Designing a minibinder for a JmjC domain-containing protein

The target is a JmjC domain-containing protein from Bdelloidea.

Target sequence: MSVAKCFTDFHIDMGGSSVWYHLLKGKKVFWLIPPTESHLRLYEEWILSGRQNECFFADLCSSNDCQMIILEPGWTFFLPSGWIHGVYTMEDSLVFGGNFLHSFKIPMQIQVWTIERKVRVPDRFRYPYFIESMWYVIQRYVHCLTGITHIADDW

Starting binder: MFNERNALDDPETRELAKKHNRLFLILFAKGSNSKDDLIESASELFIVLDVKQIADGVFLFKLKKK

A model of the two together, with the target as the first chain:
């Protein structure tokens, strides 16, 4: 349940995870900024500056780069890996959703993870088992590239 | 600058999206694909209510289940 008239400041979801949101009740506004190299650099600098309470992130970007979506009851929004977004809750809201990592989004997910480390995001706000998940994907790629698993079968 | 695989190209993401009656998707024009190619692909699975360009080669689709 989200409380009306709350703003969640611009952020990237943990580990660059992709996310879906389904609104059951209320009304939410999403402000979206695509994760270009320049935007991600600005985002990192903005967080490191410590001036989030003085400077709205969207004001550092071109006005054409910030898009708005209004999410109403019965609507779902899929947000890709790495997108910088702020959320305004217009009415008391109930949302369902989920964050997930995707094997073909690895470069962006690693890039976001690296930013989180540089800006010192507390561990409780980071994607659980991220490193282990990346190692699993790497091991799977090695298997596919070699085309042979008989060594893995022996062990 | 977005060389991402689209949500509708991934079977798991596609099937999850198809379960929803009303949704917004962000889709990317890449290589020779155009806005019209994206609309054609989305129309195979959904009713396309609106399409808005939100960055170079990046489109926000407003969709409804068929």
């Amino acid at each position: 349940m989200s409380v009306a008239k709350c703003f969640t400041d611009f952020h990237i979801d943990m580990g660059g995870s992709s996310v879906w949101y389904h609104l059951l009740k209320g009304k939410k506004v999403f402000w979206l900024i695509p994760p270009t190299e320049s935007h991600l650099r600005l985002y990192e600098e903005w967080i490191l500056s410590g001036r989030q309470n003085e400077c709205f992130f969207a004001d550092l970007c071109s006005s054409n780069d910030c898009q708005m979506i209004i999410l109403e009851p019965g609507w779902t929004f899929f947000l890709p890996s790495g997108w910088i977004h702020g959320v305004y809750t217009m009415e008391d809201s109930l949302v369902f959703g989920g964050n997930f990592l995707h094997s073909f989004k690895i470069p962006m997910q690693i890039q976001v993870w690296t930013i989180e480390r540089k800006v010192r995001v507390p561990d409780r706000f980071r994607y659980p088992y991220f490193i282990e998940s990346m190692w699993y994907v790497i091991q799977r790629y090695v298997h596919c590239l070699t085309g042979i698993t008989h060594i893995a079968d022996d062990w | 600058m977005f060389n991402e695989r689209n949500a509708l190209d991934d079977p798991e993401t596609r099937e999850l999206a198809k379960k929803h009656n009303r949704l917004f998707l962000i889709l990317f024009a890449k290589g020779s694909n155009s806005k019209d190619d994206l609309i054609e692909s989305a129309s195979e699975l959904f009713i396309v209510l609106d399409v808005k360009q939100i960055a170079d080669g990046v489109f926000l689709f407003k969709l409804k289940k068929k």

Every structure here is computed rather than measured, and every effect on binding is a judgement drawn from how the predicted interface was rated.

1. Problem: What happens when the starting binder, our first parent, takes F2V in a loop, T13D in helix 1 and L63F in strand 3? Solution: Predicted binding is about the same, so the parent stays. The binder sits differently, however. V2 gives up the target's P34, P35 and T36 and only grazes N99, D13 meets target L24, and F63 brushes G74 and T76. The new pose obscures what each change does.

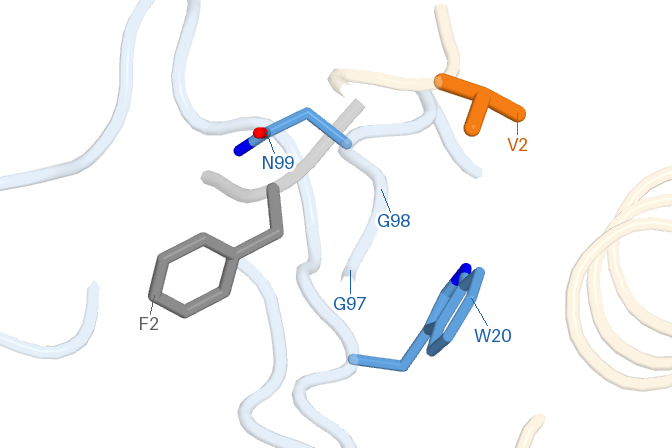
F2V near target W20, G97, G98 and N99, with the old binder laid onto the new pose; in close-ups, old side chains are gray, new ones orange and target residues blue. Only one of the repeated predictions is pictured each time, with dashes for its possible hydrogen bonds; the text counts only contacts that most of the models share.

2. Problem: How does F24V, in the binder's strand 1, affect the interaction? Solution: The variant comes out level in the prediction and is not kept. Valine loses the ring's reach to target I69 and L71, but retains packing on W75 and F77 and the backbone hydrogen bonds to T76 and F78. Strand pairing may matter more here than side-chain size.

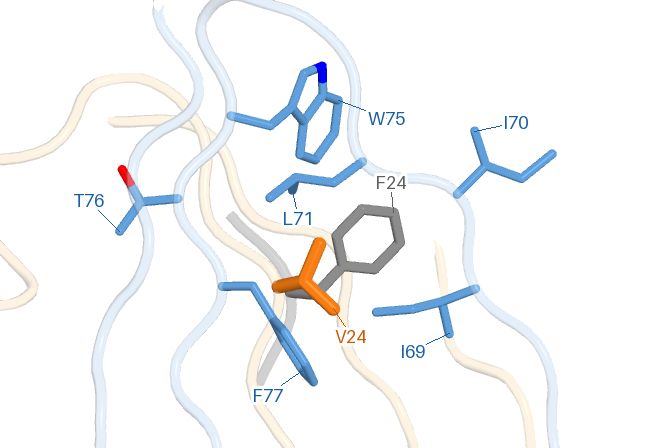
F24V with target I69, I70, L71, W75, T76 and F77.

3. Problem: What follows from combining F2A with I54K, in strand 2? Solution: The variant falls far behind in the prediction and is dropped. No reliable binding arrangement emerges. In the parent, F2 rests on target P34, P35 and T36, and I54 on Q67 and W83. Removing the ring or placing a charge beside tryptophan could each be responsible.

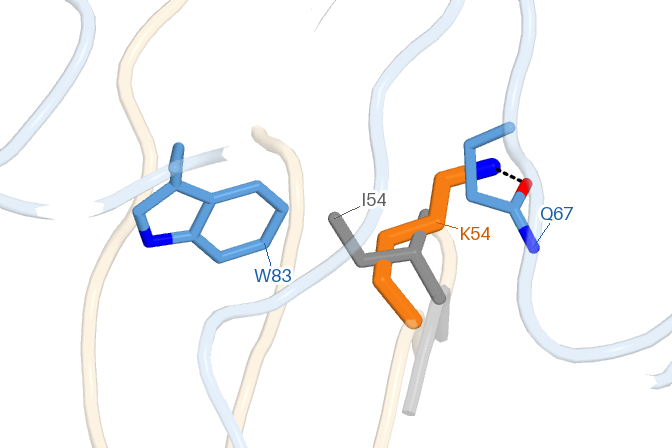
I54K with target Q67 and W83.

4. Problem: What does I54S do alone? Solution: The modelled interaction gets weaker, and I54 stays. Serine makes only glancing contact with target Q67, W83 and their neighbours, while binder I26 loses target F77. A polar hydroxyl may be a poor partner for the W83 ring.

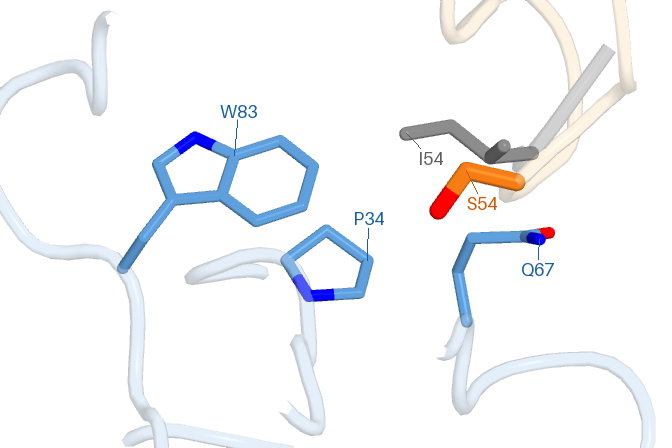
I54S with target P34, Q67 and W83.

5. Problem: How does the binder fare with A17V in helix 1 and L23V in strand 1? Solution: The pair is predicted to improve binding and becomes the parent. Both positions still pack on target F78, though V23 no longer contacts T76. More bulk at one and less at the other may fit the ring better, but this variant cannot divide the credit.

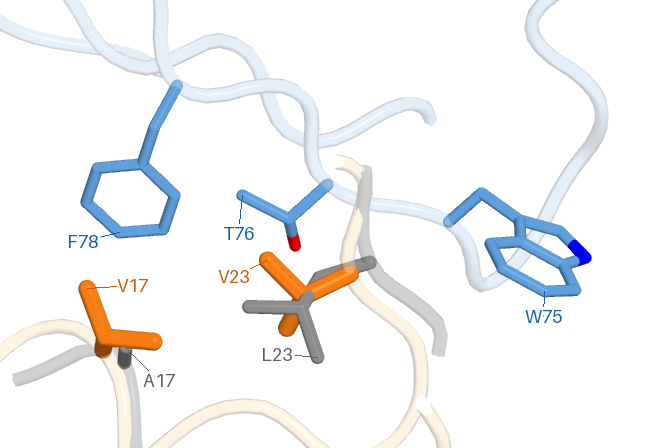
L23V and A17V with target W75, T76 and F78.

6. Problem: What is the effect of L60Q, in strand 3? Solution: The modelled interaction gets much weaker, so L60 stays. Glutamine still lies against target I69, while binder K52 loses its packing on Q67. The likely cost is a polar amide pressed against a hydrocarbon side chain that offers no hydrogen bond.

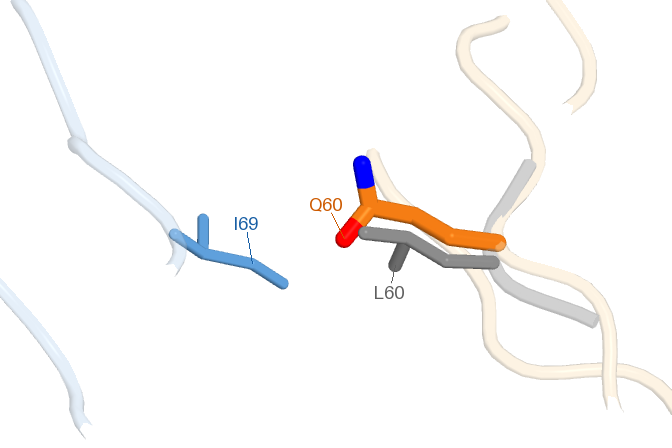
L60Q with target I69.

7. Problem: What about F24L? Solution: Predicted binding hardly moves, and the parent is retained. Like valine, leucine keeps target W75, F77 and the backbone pairing while letting go of I69 and L71. Binder L49 also meets W75. The aromatic ring again appears dispensable.

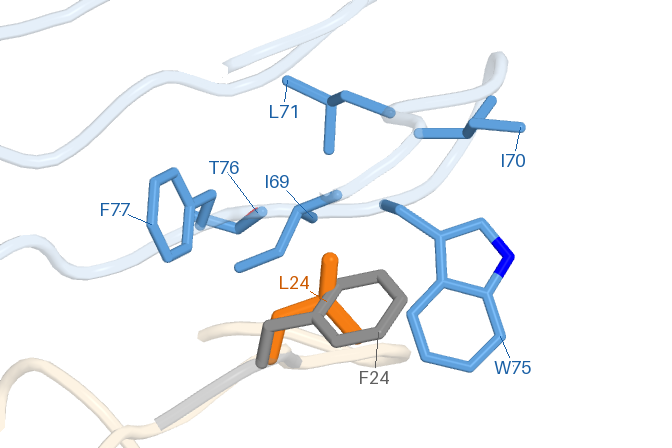
F24L with target I69, I70, L71, W75, T76 and F77.

8. Problem: What comes of D10E, in the loop before helix 1? Solution: The prediction is essentially unchanged, so D10 remains. The longer acid keeps its packing on target H102 and F104, and adds a hydrogen bond to H102 and a salt bridge to K105. Competition from water may explain why these bring no net gain.

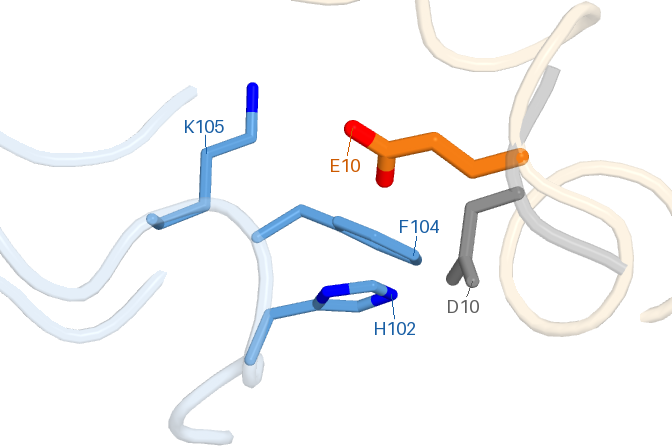
D10E with target H102, F104 and K105.

9. Problem: What happens if V17A restores the original helix residue? Solution: The reversal is predicted to impair binding, and V17 stays. Alanine still touches target F78, as binder T13 now does, but probably covers less of the ring. With V23 held constant, this isolates a benefit from valine at 17.

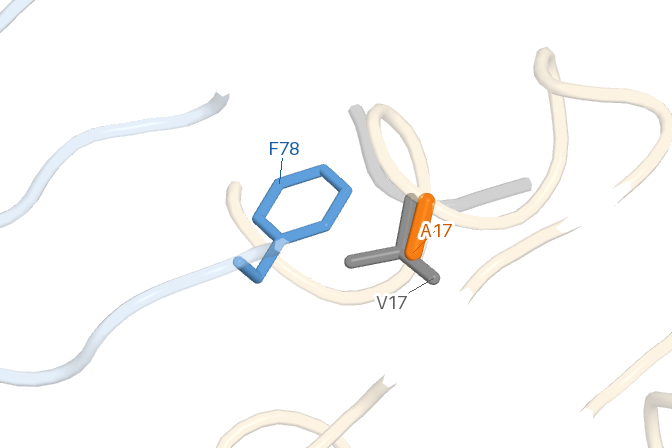
V17A with target F78.

10. Problem: How do M1W and R5V, near the N-terminus, perform together with V17L? Solution: The modelled interaction is about as strong as before, and none is adopted. W1, like M1, finds no lasting contact. V5 keeps target F104 but loses a backbone hydrogen bond to K105. L17 still packs on F78, suggesting room there for another sizeable aliphatic residue.

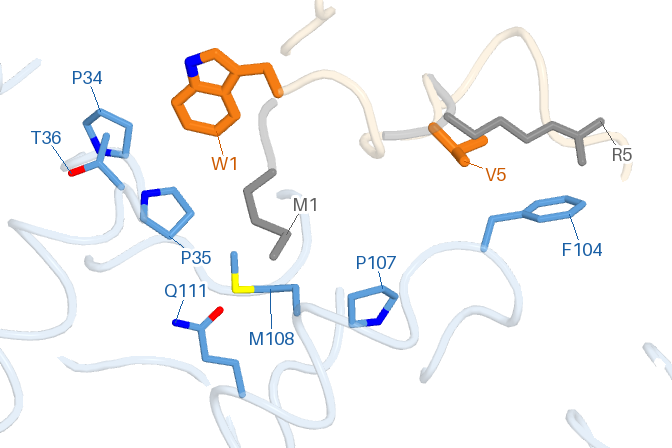
R5V and M1W with target P34, P35, T36, F104, P107, M108 and Q111.

11. Problem: What results from M1G plus R22K and F28Y, both in strand 1? Solution: The variant comes out ahead in the prediction and becomes the parent. K22 keeps target W75 and the backbone bond to T76, and adds packing on G74. Y28 trades packing on P80 for a hydrogen bond to W83, while G1 has no stable contact. Either new interaction could help, but no change is tested alone.

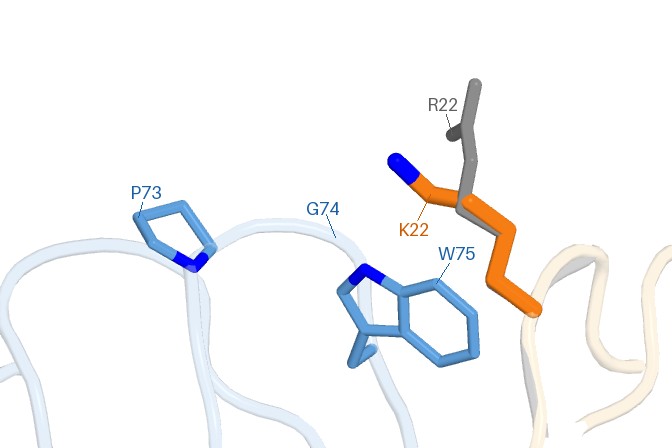
R22K with target P73, G74 and W75.

12. Problem: What do L25I, K52E and L60F, one in each strand, do together? Solution: They are predicted to impair binding and are discarded. I25 and F60 keep their respective target partners, F78 and I69, but E52 loses lysine's hydrogen bond to Q67. Binder I26 also slips off F77. The lost bond or the altered side-chain shapes could account for the decline.

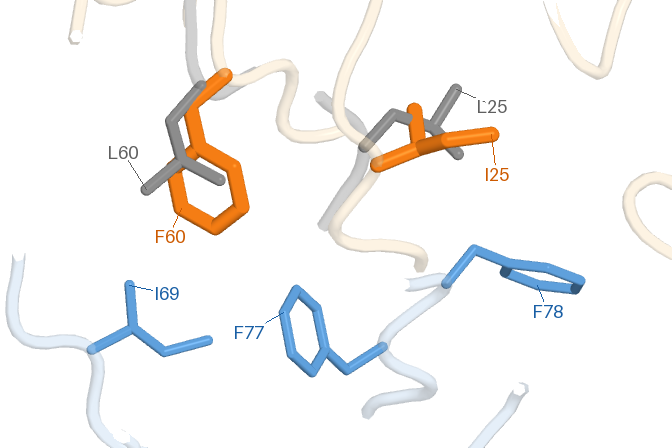
L60F and L25I with target I69, F77 and F78.

13. Problem: How does I54A compare with the parent? Solution: The modelled interaction gets stronger, and A54 is carried forward. Alanine releases target Q67 but still packs on W83. Elsewhere, binder F2 gains packing on P34 and T36, and D10 shifts from H102 to L101. A small side chain may let the binder settle better. Since serine lost ground in an earlier parent, being nonpolar seems to matter too.

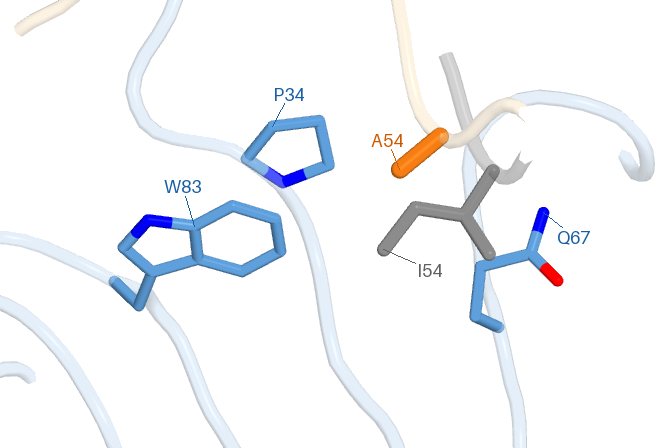
I54A with target P34, Q67 and W83.

14. Problem: What is the outcome of K22Q with A54L? Solution: The variant comes out behind in the prediction, so the parent stands. Q22 hydrogen-bonds to the backbone of target G74 and L54 regains Q67, but binder D10 and T13 lose L101, and T13 also leaves F100. Renewed bulk at 54 may undo alanine's benefit, though K22Q could contribute.

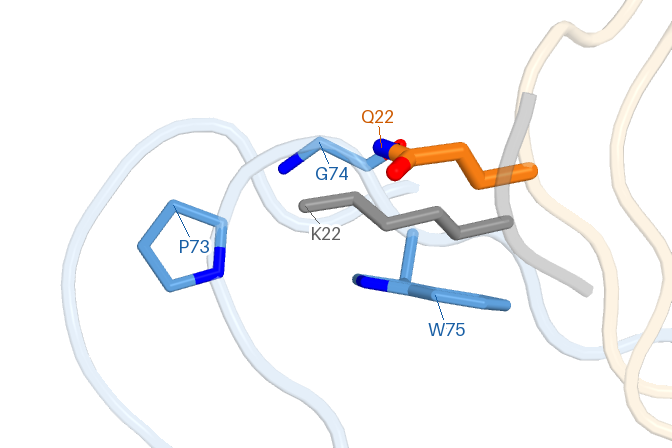
K22Q with target P73, G74 and W75.

15. Problem: How do F2V and T13D behave when joined by E12P, in helix 1? Solution: Predicted binding is far weaker, and all are rejected. V2 loses target P34, P35 and T36, D13 exchanges F100 and L101 for H102, and binder L16 leaves W20. P12 has no steady target contact but could distort the helix. F2V and T13D were tolerated in variant 1, with another parent and pose, so the blame is uncertain.

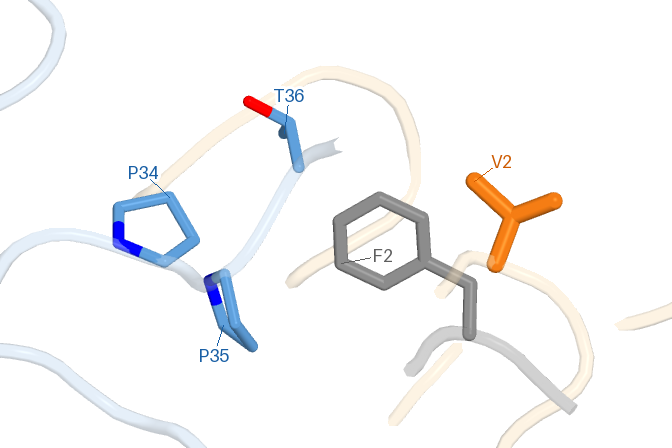
F2V with target P34, P35 and T36.

16. Problem: What does L25M do in strand 1? Solution: This change is predicted to impair binding, and L25 stays. Methionine only skims target F78, where leucine packs against it, and binder D10 and T13 lose L101. A new salt bridge from binder E4 to target K105 does not compensate. Leucine's branched shape probably fits the ring better than a flexible chain.

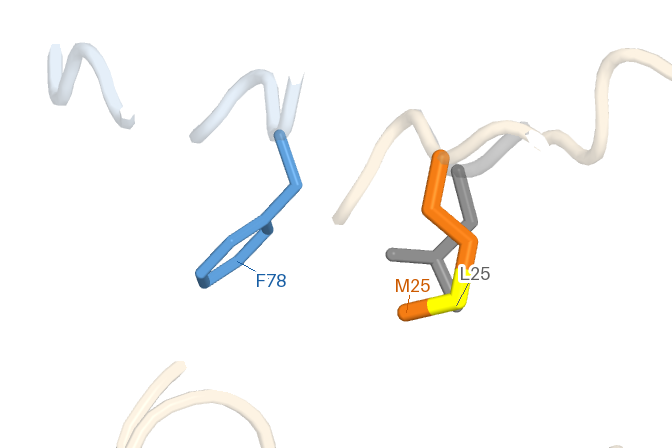
L25M with target F78.

17. Problem: What happens when F24Y is combined with K62I and L63T, in strand 3? Solution: The modelled interaction gets far weaker, and the parent is kept. Y24 retains phenylalanine's contacts and adds a hydrogen bond to the backbone of target I70. I62 still packs on W75, and T63 remains marginal. Binder D10 and T13 lose L101, but the contacts do not readily explain so large a drop.

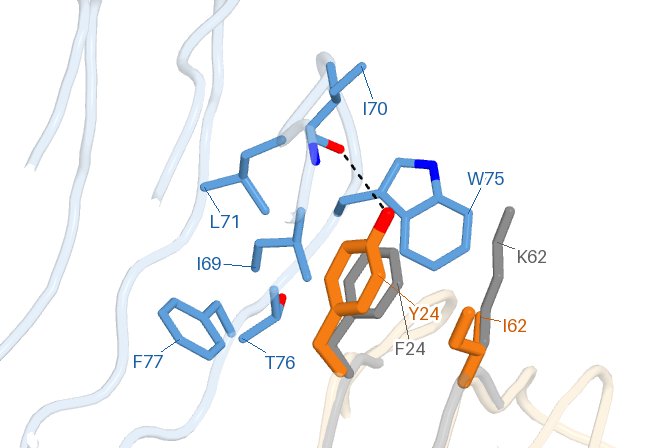
F24Y and K62I with target I69, I70, L71, W75, T76 and F77, with the old binder laid onto the new pose.

The best design is variant 13, carrying M1G, A17V, R22K, L23V, F28Y and I54A. It comes out far ahead of the starting binder in the prediction, and its interface is modelled with confidence.

Final binder: GFNERNALDDPETRELVKKHNKVFLILYAKGSNSKDDLIESASELFIVLDVKQAADGVFLFKLKKK

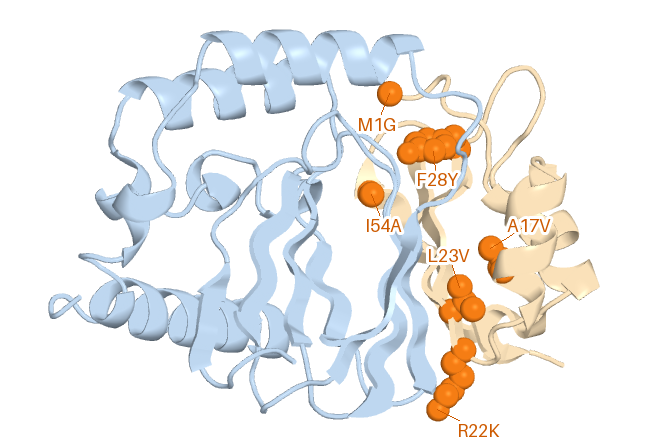
The final complex, with the target pale blue, the binder pale orange and side chains that differ from the start as orange spheres.

The predictions favor a binder that pairs with the target's edge strand, through backbone hydrogen bonds from binder 22 and 24 to target T76 and F78, and covers the surrounding hydrophobic surface. Binder L16, V17, H20, V23 and L25 surround target F78, with valine preferred to alanine at 17 and leucine to methionine at 25. Position 24 accepts phenylalanine, leucine or valine against target W75 and F77. Target I69 is better served by leucine than glutamine at binder 60.

Around target W83, the predictions favor a small nonpolar residue at binder 54, alongside I26 and V58. Binder Y28 and K22 add contacts, though their individual value is unresolved. Binder F2 on target P34 to T36, and T13 on F100 and L101, are also features of the best model.

The predictions argue against polar side chains at binder 54 and 60 and, less certainly, against proline in helix 1. They also caution against counting on extra hydrogen bonds or salt bridges, which repeatedly appear without any gain in modelled binding.